# Editing a minibinder against Hydra centrosomal protein of 95 kDa-like

Target, centrosomal protein of 95 kDa-like from Hydra vulgaris (possibly a single domain): MAISKSDDDLIGLANNIVDKLNLSPSILTINQCNHFFFVQVYESILGEKPPGLNSSPVSIEDQIHNVQVVVDSLATDVLDMDLSHIDVQGIVQQNKVQVKNLLEVFDGLLDCLLEELNYEDNFYECTKNKGDDQTKINNSNQN

Starting minibinder, 65 residues: SRMLEKLSEEDREIFFEIKRRVRAAEEPDEALVARLLEAMRAHGLPSQLMLNHMQREYRERKAAQ

A model of the two together, with the target as the first chain:
Amino acid sequence: MAISKSDDDLIGLANNIVDKLNLSPSILTINQCNHFFFVQVYESILGEKPPGLNSSPVSIEDQIHNVQVVVDSLATDVLDMDLSHIDVQGIVQQNKVQVKNLLEVFDGLLDCLLEELNYEDNFYECTKNKGDDQTKINNSNQN
Amino acid sequence: SRMLEKLSEEDREIFFEIKRRVRAAEEPDEALVARLLEAMRAHGLPSQLMLNHMQREYRERKAAQ
């Protein structure tokens, strides 16, 4: 009975992102986590399209390109992290592991950013361990 | 926080002033919001997420009055 639970977990993860961004409609199937979806999520965070986006994707190669520019911009402009392990071709081909990998990047980014937006200055230092303790996701500008 | 560290001290003060007013269910100064959004865009920061988050919080606080 738990065998189909992985699809439900993946759909749940995608809908956490949708809810955090106040998007619609909700995700019902994994196929909706396509190149259009990841571009939409990027735009809903940054307020602009990633550099180099193809505005009229037709071929599977166009779809791969568009997910790649999302990942590249996340890596360089947003996170300052190496994301070269993300298999964009796998994402476009609906490989569940690769779709989940990118969903996890976005979900973790949103958690970090929303936490920073909710930060109250007077409580920040009281709850943080000293030294090299960091958030679970390193943000850009790590020293 | 790392996002706020990219902003100048003056722009960080604007962020916290906007946040204070939103939490008090008060309308923030539109000119300050616009300035903050411009500063965030200039640094590649998530300006749209910030705007939507503050608008959502304002509506929630207003409804709870």
């Amino acid at each position: 009975m738990a065998i189909s639970k992985s699809d439900d977990d993946l759909i749940g993860l995608a809908n956490n992102i949708v809810d955090k961004l106040n998007l619609s409609p909700s995700i019902l199937t994994i196929n909706q986590c396509n190149h259009f979806f990841f571009v939409q999520v990027y735009e809903s965070i940054l307020g602009e399209k990633p550099p180099g986006l193809n505005s009229s994707p037709v071929s599977i190669e166009d779809q791969i390109h568009n997910v790649q520019v999302v990942v590249d911009s996340l890596a360089t402009d947003v996170l300052d992290m190496d994301l070269s392990h993300i298999d964009v071709q796998g994402i476009v081909q609906q490989n569940k592991v690769q779709v989940k990998n990118l969903l996890e990047v976005f979900d973790g980014l949103l958690d970090c950013l929303l936490e920073e937006l909710n930060y109250e200055d007077n409580f920040y230092e009281c709850t943080k361990n000293k030294g090299d303790d960091q958030t679970k996701i390193n943000n850009s500008n790590q020293n | 926080s790392r996002m706020l560290e990219k902003l100048s001290e003056e722009d960080r003060e604007i962020f916290f002033e906007i946040k204070r007013r939103v939490r008090a269910a008060e309308e923030p100064d539109e000119a300050l919001v616009a300035r903050l959004l411009e500063a965030m865009r200039a640094h590649g920061l998530p300006s749209q997420l910030m705007l939507n988050h503050m608008q959502r919080e304002y509506r929630e606080r207003k409804a709870a009055q």

The site was a largely helical surface where target Ile45, Leu110, Leu113, Leu114 and Leu117 formed a hydrophobic patch. Around it lay polar and acidic target residues, including Asp19, Asn22, Glu48, Glu116, Asn118, Glu120 and Asp121.

In the starting design, binder Leu49 in helix 3 lay against this patch, joined by binder Met3, Phe15, Pro46, Met50 and His53. The backbones of binder Gln48 and Leu49 hydrogen-bonded to that of target Ile45. Binder Lys19 bonded to the backbone of target Leu117, and binder His53 to target Asn118.

All structures and binding outcomes here were computed, and none was measured. Each trial edited the reference, meaning the best design so far, and was compared with it.

## 1. Leu49 to Phe

Changing binder Leu49 to Phe was predicted to weaken binding. The ring kept leucine's hydrophobic partners and backbone bond and also reached target Leu21, but binder His53 lost its hydrogen bond to target Asn118. The extra bulk may have shifted helix 3, costing more than the added contact returned.

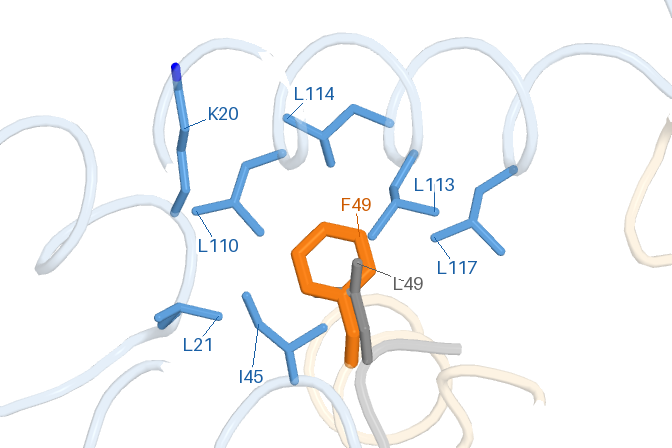
Binder Leu49 to Phe, with the old side chain in gray, the new one in orange and target residues, including Leu21, Ile45 and Leu114, in blue. In every panel, a dashed line is a polar contact in that particular model; a bond that most other predictions lack is treated as absent in the text.

## 2. Leu49 to Tyr

With binder Leu49 changed to Tyr, the design ranked far lower. Leucine had sat among target Ile45 and the neighbouring leucines, whereas the variant could not be placed with confidence. A large, rigid ring with a hydroxyl that is costly to bury probably suited this patch poorly.

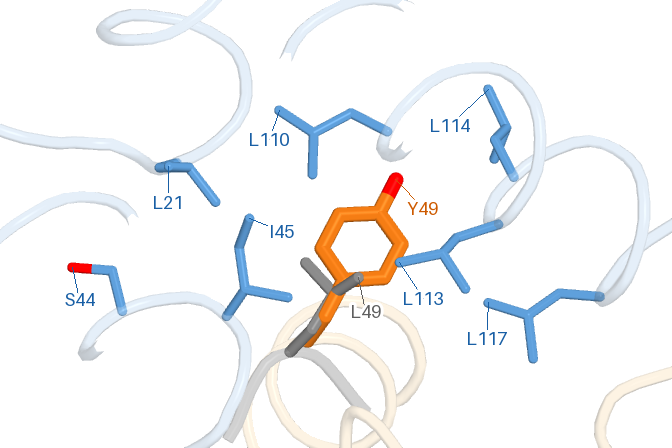
Binder Leu49 to Tyr among target Ile45, Leu110, Leu113, Leu114 and Leu117.

## 3. Leu4 to Arg, His53 to Tyr, Arg56 to Asp

Leu4 to Arg in the binder's opening loop, with His53 to Tyr and Arg56 to Asp in helix 3, lowered predicted affinity. Position 4, previously without a steady partner, formed a salt bridge with target Glu120. Asp56 hydrogen-bonded to target Asn22, where arginine had only grazed target Asp19 and Lys20.

Tyr53 kept the bond to target Asn118 but left target Leu114, and binder Met3 came away from target Glu116 and Leu117. The new polar contacts apparently did not repay the lost packing, though no single edit could be blamed.

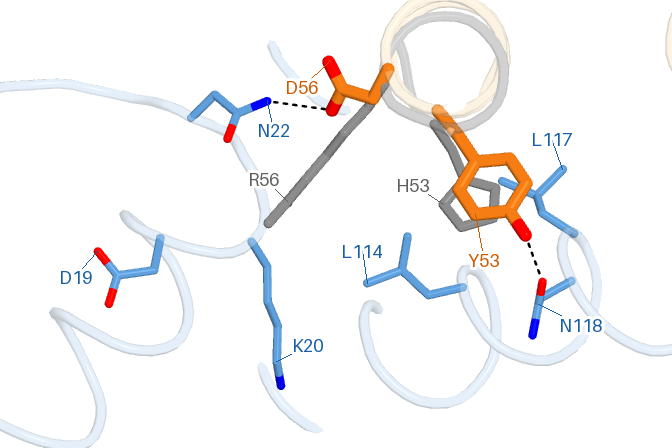
Binder His53 to Tyr and Arg56 to Asp near target Asn22, Leu114, Leu117 and Asn118.

## 4. Met3 to Asn, Phe15 to Leu, Glu57 to Gln

A binder carrying Met3 to Asn, Phe15 to Leu and Glu57 to Gln was less likely to bind, by the model. No reliable bound arrangement emerged. In the reference, Met3 had covered target Leu113, Glu116 and Leu117, Phe15 in helix 1 had also met Leu117, and Glu57 had just brushed target Asn118. Thinner hydrophobic cover over the target's leucines was a plausible cause.

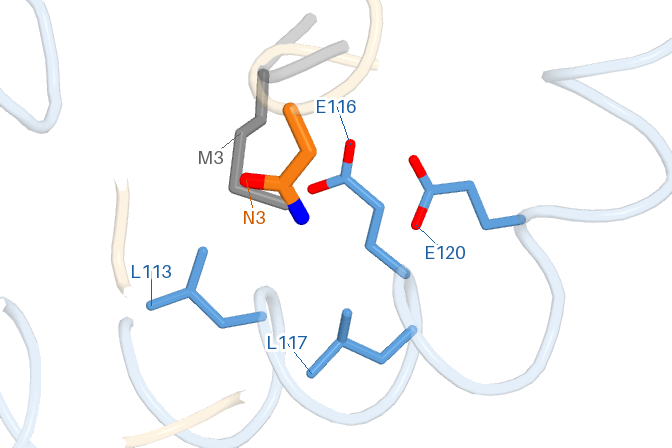
Binder Met3 to Asn beside target Leu113, Glu116 and Leu117.

## 5. Lys19 to Glu, Gly44 to Ser, Leu45 to Asp

Predicted affinity fell sharply with Lys19 to Glu in binder helix 1 and Gly44 to Ser and Leu45 to Asp in the loop before helix 3. The variant's position on the target was uncertain. Glutamate cannot donate the hydrogen bond that lysine had given the backbone of target Leu117. The two loop residues had hardly touched target Leu46, but replacing them may have disturbed the binder's own fold.

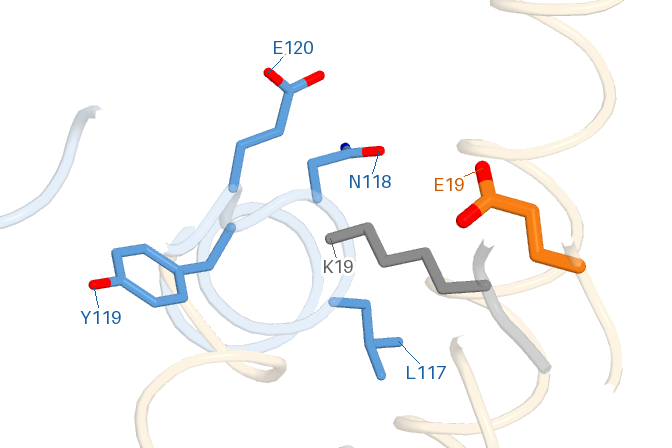
Binder Lys19 to Glu, with the variant laid onto the earlier design's pose, near target Leu117, Asn118 and Glu120.

## 6. Leu49 to Gly

Changing binder Leu49 to Gly made the design far less likely to bind, by the model. The prediction settled on no dependable complex. Glycine has no side chain to lay against target Ile45 and the leucines, and it tends to loosen helices, so both effects may have contributed.

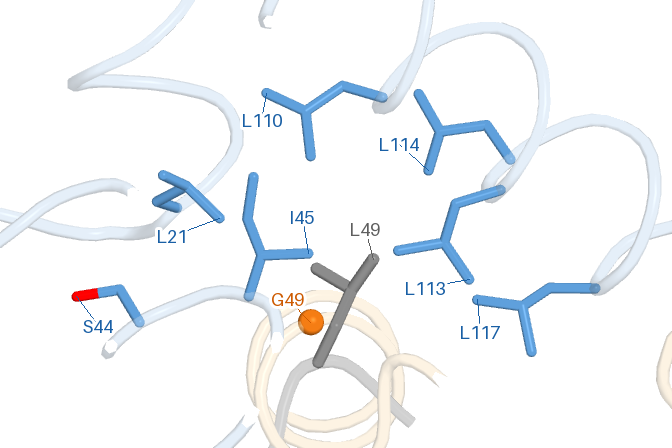
Binder Leu49 to Gly facing target Ile45, Leu110, Leu113, Leu114 and Leu117.

## 7. Arg23 to Lys

Arg23 to Lys, in binder helix 1, was predicted to strengthen binding. Arginine had made only glancing contact with target Asn118, while lysine formed a salt bridge with target Glu120. Both residues are positive, and the gain could have come either from the new pairing or from removing arginine's bulkier tip. This design replaced the start as the reference.

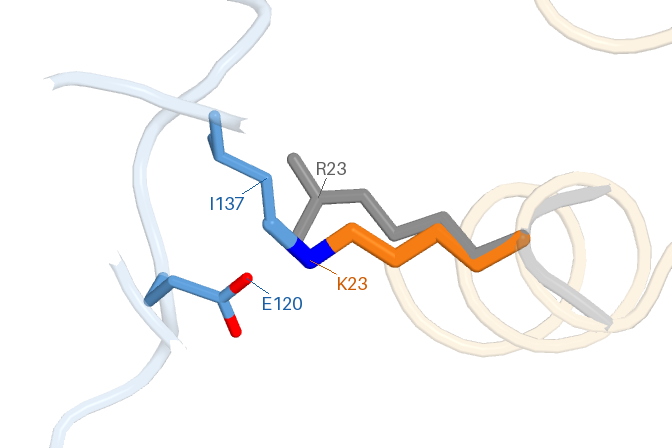
Binder Arg23 to Lys, with the old binder laid onto the new pose, near target Glu120 and Ile137.

## 8. Met3 to Gln, Asn52 to Leu, Arg61 to Lys

Together, the binder edits Met3 to Gln, Asn52 to Leu and Arg61 to Lys ranked far lower. The modelled complex was too uncertain to read. Met3 had rested on target Leu113, Glu116 and Leu117, with a backbone hydrogen bond to Glu116. In helix 3, Asn52 had skimmed target Leu21 and Ser44, and Arg61 had lacked a steady partner. A polar amide at position 3 may have suited the leucines poorly, but its effect was not isolated.

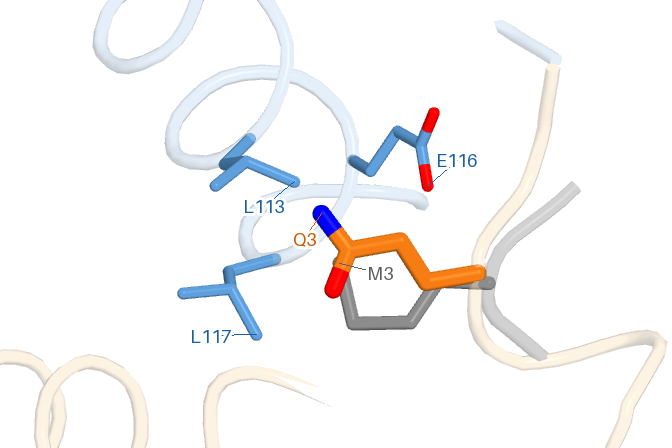
Binder Met3 to Gln, with the variant laid onto the earlier design's pose, beside target Leu113, Glu116 and Leu117.

## 9. Gln48 to Glu

Predicted affinity was much lower after Gln48 to Glu, near the start of binder helix 3. Glutamate still touched target Gly47, but the packing on target Ser44 and the backbone bond to target Ile45 were gone. Binder Phe16 and Lys19 also lost contact with target Tyr119 and Asn118, respectively. A negative charge was probably unwelcome near backbone carbonyls and target Glu43 and Glu48.

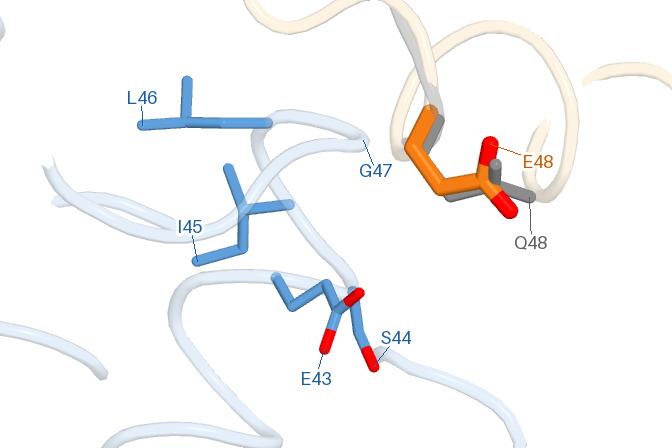
Binder Gln48 to Glu alongside target Glu43, Ser44, Ile45 and Gly47.

## 10. Ser47 to Arg, Gln48 to Gly

The design ranked higher with binder Ser47 changed to Arg and Gln48 to Gly. Serine had hydrogen-bonded to the backbone of target Leu46. Arginine instead lay against target Gly47, bonded to its backbone and formed a salt bridge with target Glu48. Binder Gly48 gave up glutamine's packing but preserved the backbone bond to target Ile45.

Nearby, binder Leu49 gained a backbone bond with target Ser44, and binder Asn52 bonded to the backbone of target Leu21. Complementary charge and a closer backbone fit may both have helped. Both edits joined Lys23 in the new reference.

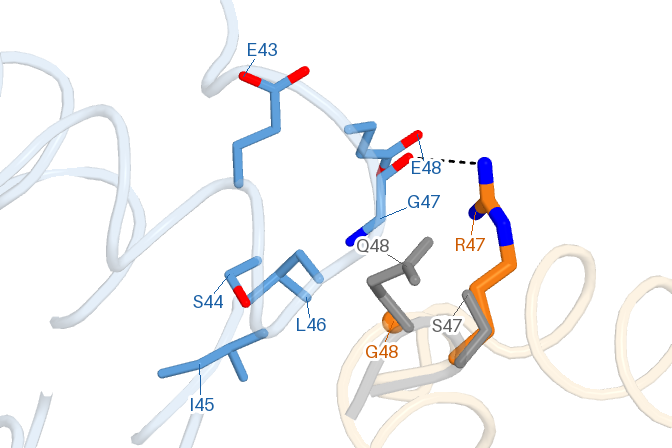
Binder Ser47 to Arg and Gln48 to Gly beside target Ser44, Ile45, Gly47 and Glu48.

## 11. Ser1 to Arg, Arg47 to His

Binder Ser1 to Arg with Arg47 to His was predicted to weaken binding greatly. His47 touched target Gly47 and Glu48 and bonded to the backbone of target Leu46, but made no salt bridge. Position 1 lost its faint contact with target Glu116, while binder Arg56 gained a bond to the backbone of target Lys20. Histidine, shorter and mostly neutral, was probably a poor substitute for arginine, although the terminal edit may have contributed.

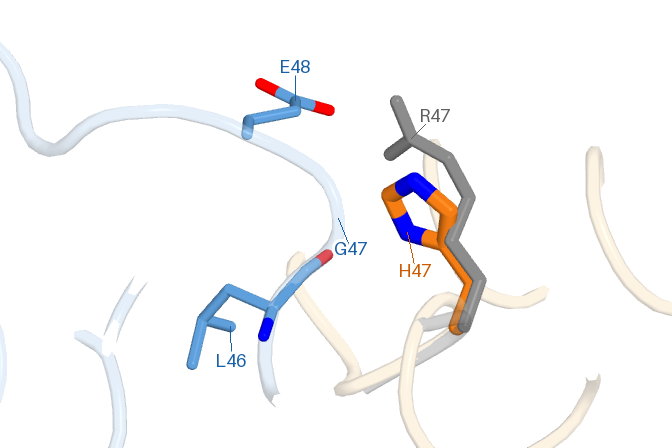
Binder Arg47 to His near target Leu46, Gly47 and Glu48.

## 12. Phe15 to Trp, Lys23 to His, Leu49 to Tyr

By the model, a binder with Phe15 to Trp, Lys23 to His and Leu49 to Tyr was much less likely to bind. Trp15 stayed on target Leu117, and His23 exchanged the salt bridge with target Glu120 for contact with target Asp121. Tyr49 lost target Leu114 and the backbone bond to target Ser44, and binder Lys19 no longer bonded to target Leu117. Tyrosine was a likely contributor, given its effect alone in trial 2.

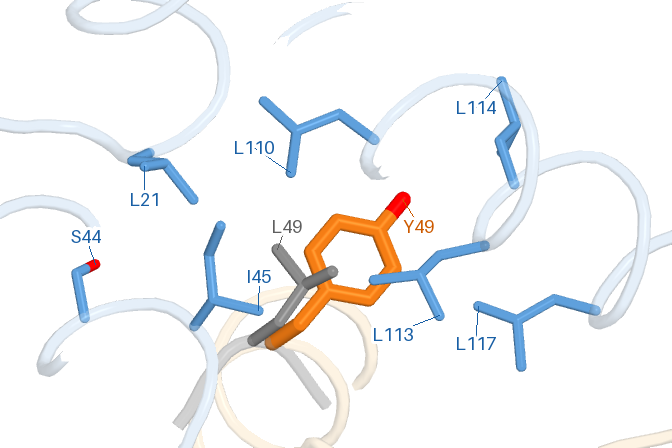
Binder Leu49 to Tyr with target Ser44, Ile45, Leu113, Leu114 and Leu117.

## 13. Phe16 to Arg, Arg47 to Ser

Changing binder Phe16 to Arg and Arg47 to Ser gave a lower rank. In helix 1, Phe16 had leaned on target Asp121, whereas Arg16 found no lasting partner. Ser47 returned to the backbone of target Leu46, giving up the salt bridge with target Glu48. Binder Arg41 now touched that glutamate, and binder Lys19 lost its bond to target Leu117. Either edit could have caused the decline.

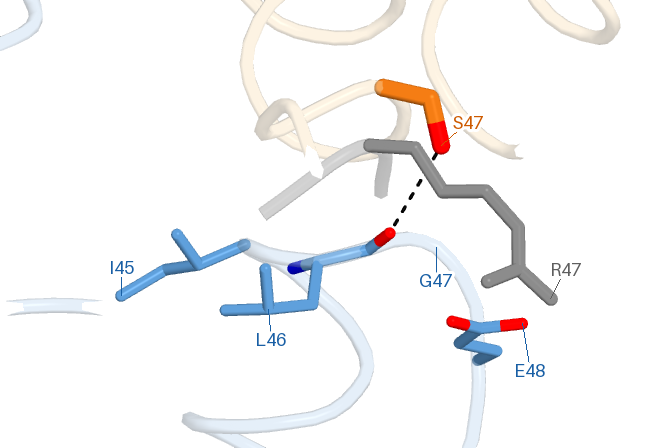
Binder Arg47 to Ser beside target Leu46, Gly47 and Glu48.

## 14. Asn52 to His

Asn52 to His, in binder helix 3, caused a large drop in predicted affinity. Histidine still touched target Leu21, but hydrogen-bonded to target Ser44 instead of the Leu21 backbone. Binder Lys19 and Arg56 lost their bonds to the backbones of target Leu117 and Asp19, respectively. Losses on both sides of the patch suggested that the ring had altered how the binder sat.

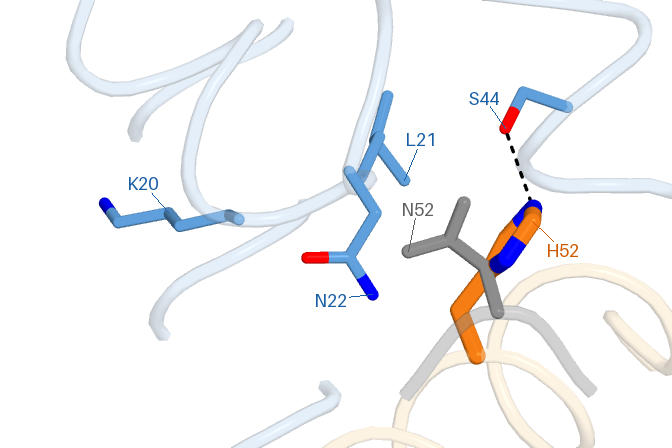
Binder Asn52 to His near target Lys20, Leu21, Asn22 and Ser44.

## 15. Lys23 to Arg, Arg47 to Gly

The binder with Lys23 to Arg and Arg47 to Gly ranked far below the reference. Arg23 left target Glu120 for salt bridges with target Asp121 and Glu125 and, along with binder Lys19, met target Tyr124. Binder Gly47 scarcely reached the target, though binder Arg41 touched target Glu48.

The bonds from binder Lys19 and Arg56 to the target backbone again disappeared. New contacts at the rim apparently could not replace those bonds and the Arg47 salt bridge.

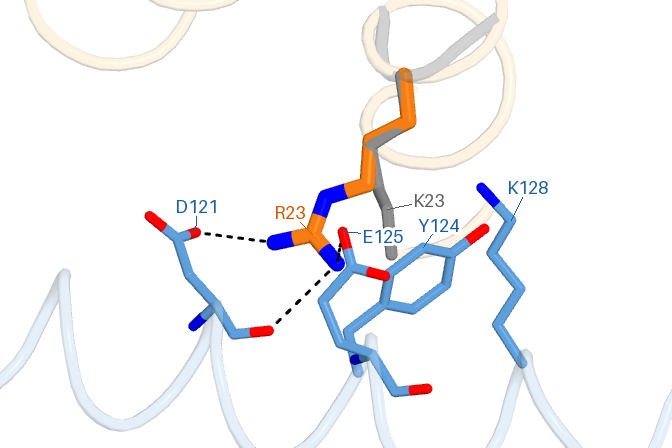
Binder Lys23 to Arg, with the old binder laid onto the new pose, near target Asp121, Tyr124 and Glu125.

## 16. Met3 to Leu, Leu4 to Val, His53 to Tyr

Weaker binding was predicted for the binder edits Met3 to Leu, Leu4 to Val and His53 to Tyr. Leu3 held on to target Glu116 but lost target Leu113 and Leu117, and position 4 lost a marginal contact with target Tyr119. Tyr53 bonded to target Asn118 and the backbone of target Leu117 but, as in trial 3, left target Leu114. Reduced coverage of the leucines may again have outweighed an added hydrogen bond.

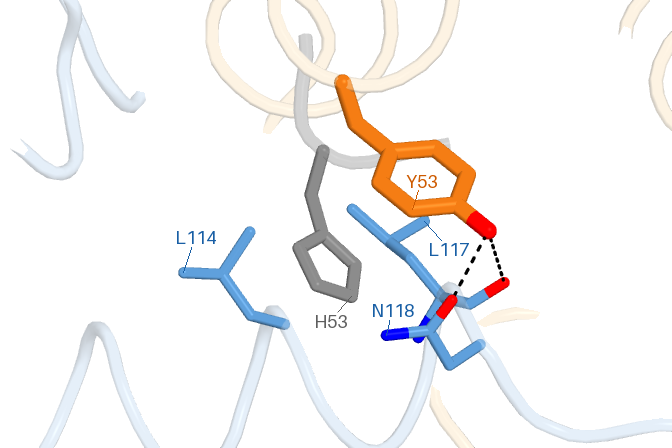
Binder His53 to Tyr against target Leu114, Leu117 and Asn118.

## 17. Ser1 to Pro, Glu13 to Ala, Lys23 to Glu

Predicted affinity was higher with Ser1 to Pro at the binder's terminus and Glu13 to Ala and Lys23 to Glu in helix 1. Position 1 still only brushed target Glu116, and position 13 had no steady target contact before or after. Glu23 replaced the salt bridge to target Glu120 with a close pair of like charges, which would normally repel. The contacts did not explain the gain. All three edits were carried forward.

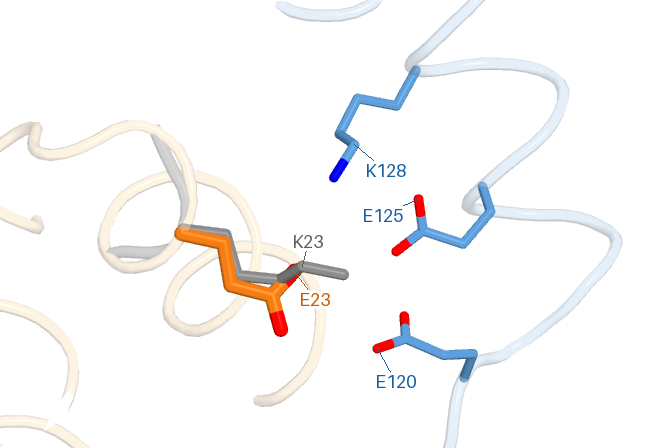
Binder Lys23 to Glu, with the old binder laid onto the new pose, near target Glu120, Glu125 and Lys128.

## The final design

The best design overall came from trial 17: PRMLEKLSEEDRAIFFEIKRRVEAAEEPDEALVARLLEAMRAHGLPRGLMLNHMQREYRERKAAQ

It differed from the start by Ser1 to Pro, Glu13 to Ala, Arg23 to Glu, Ser47 to Arg and Gln48 to Gly. It ranked far higher than the start, and its interface was predicted with confidence. In this complex, target Glu120 formed a salt bridge with binder Lys19.

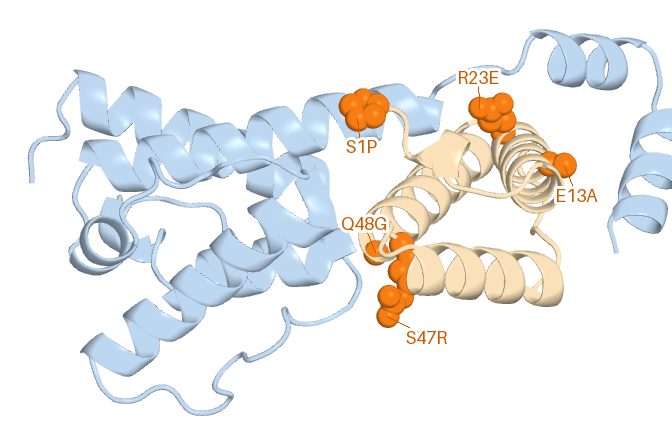
The whole final complex, with the target in pale blue, the binder in pale orange and side chains that differ from the start as orange spheres.

## What this target wants from a binder

The predictions favored leucine at binder position 49, seated among target Ile45, Leu110, Leu113, Leu114 and Leu117. Phenylalanine ranked lower there, and tyrosine and glycine far lower. Hydrophobic binder Met3, Phe15, Pro46 and Met50 completed the cover. Every design that replaced Met3 ranked lower, though each carried other edits too.

At the start of helix 3, the predictions favored binder Arg47 and Gly48 together, offering a long positive side chain to target Glu48 and a backbone bond to target Ile45. Around the patch, they favored hydrogen bonds from binder Lys19, Asn52 and Arg56 to the target backbone and from binder His53 to target Asn118. Binder position 23 showed no simple charge preference, since lysine and glutamate each appeared in an improved design.

Besides aromatic rings or glycine at binder position 49, the predictions argued most clearly against glutamate at 48 and histidine at 52, and less directly against tyrosine at 53. Designs that gained peripheral contacts while losing leucine packing or bonds to the target backbone repeatedly ranked lower.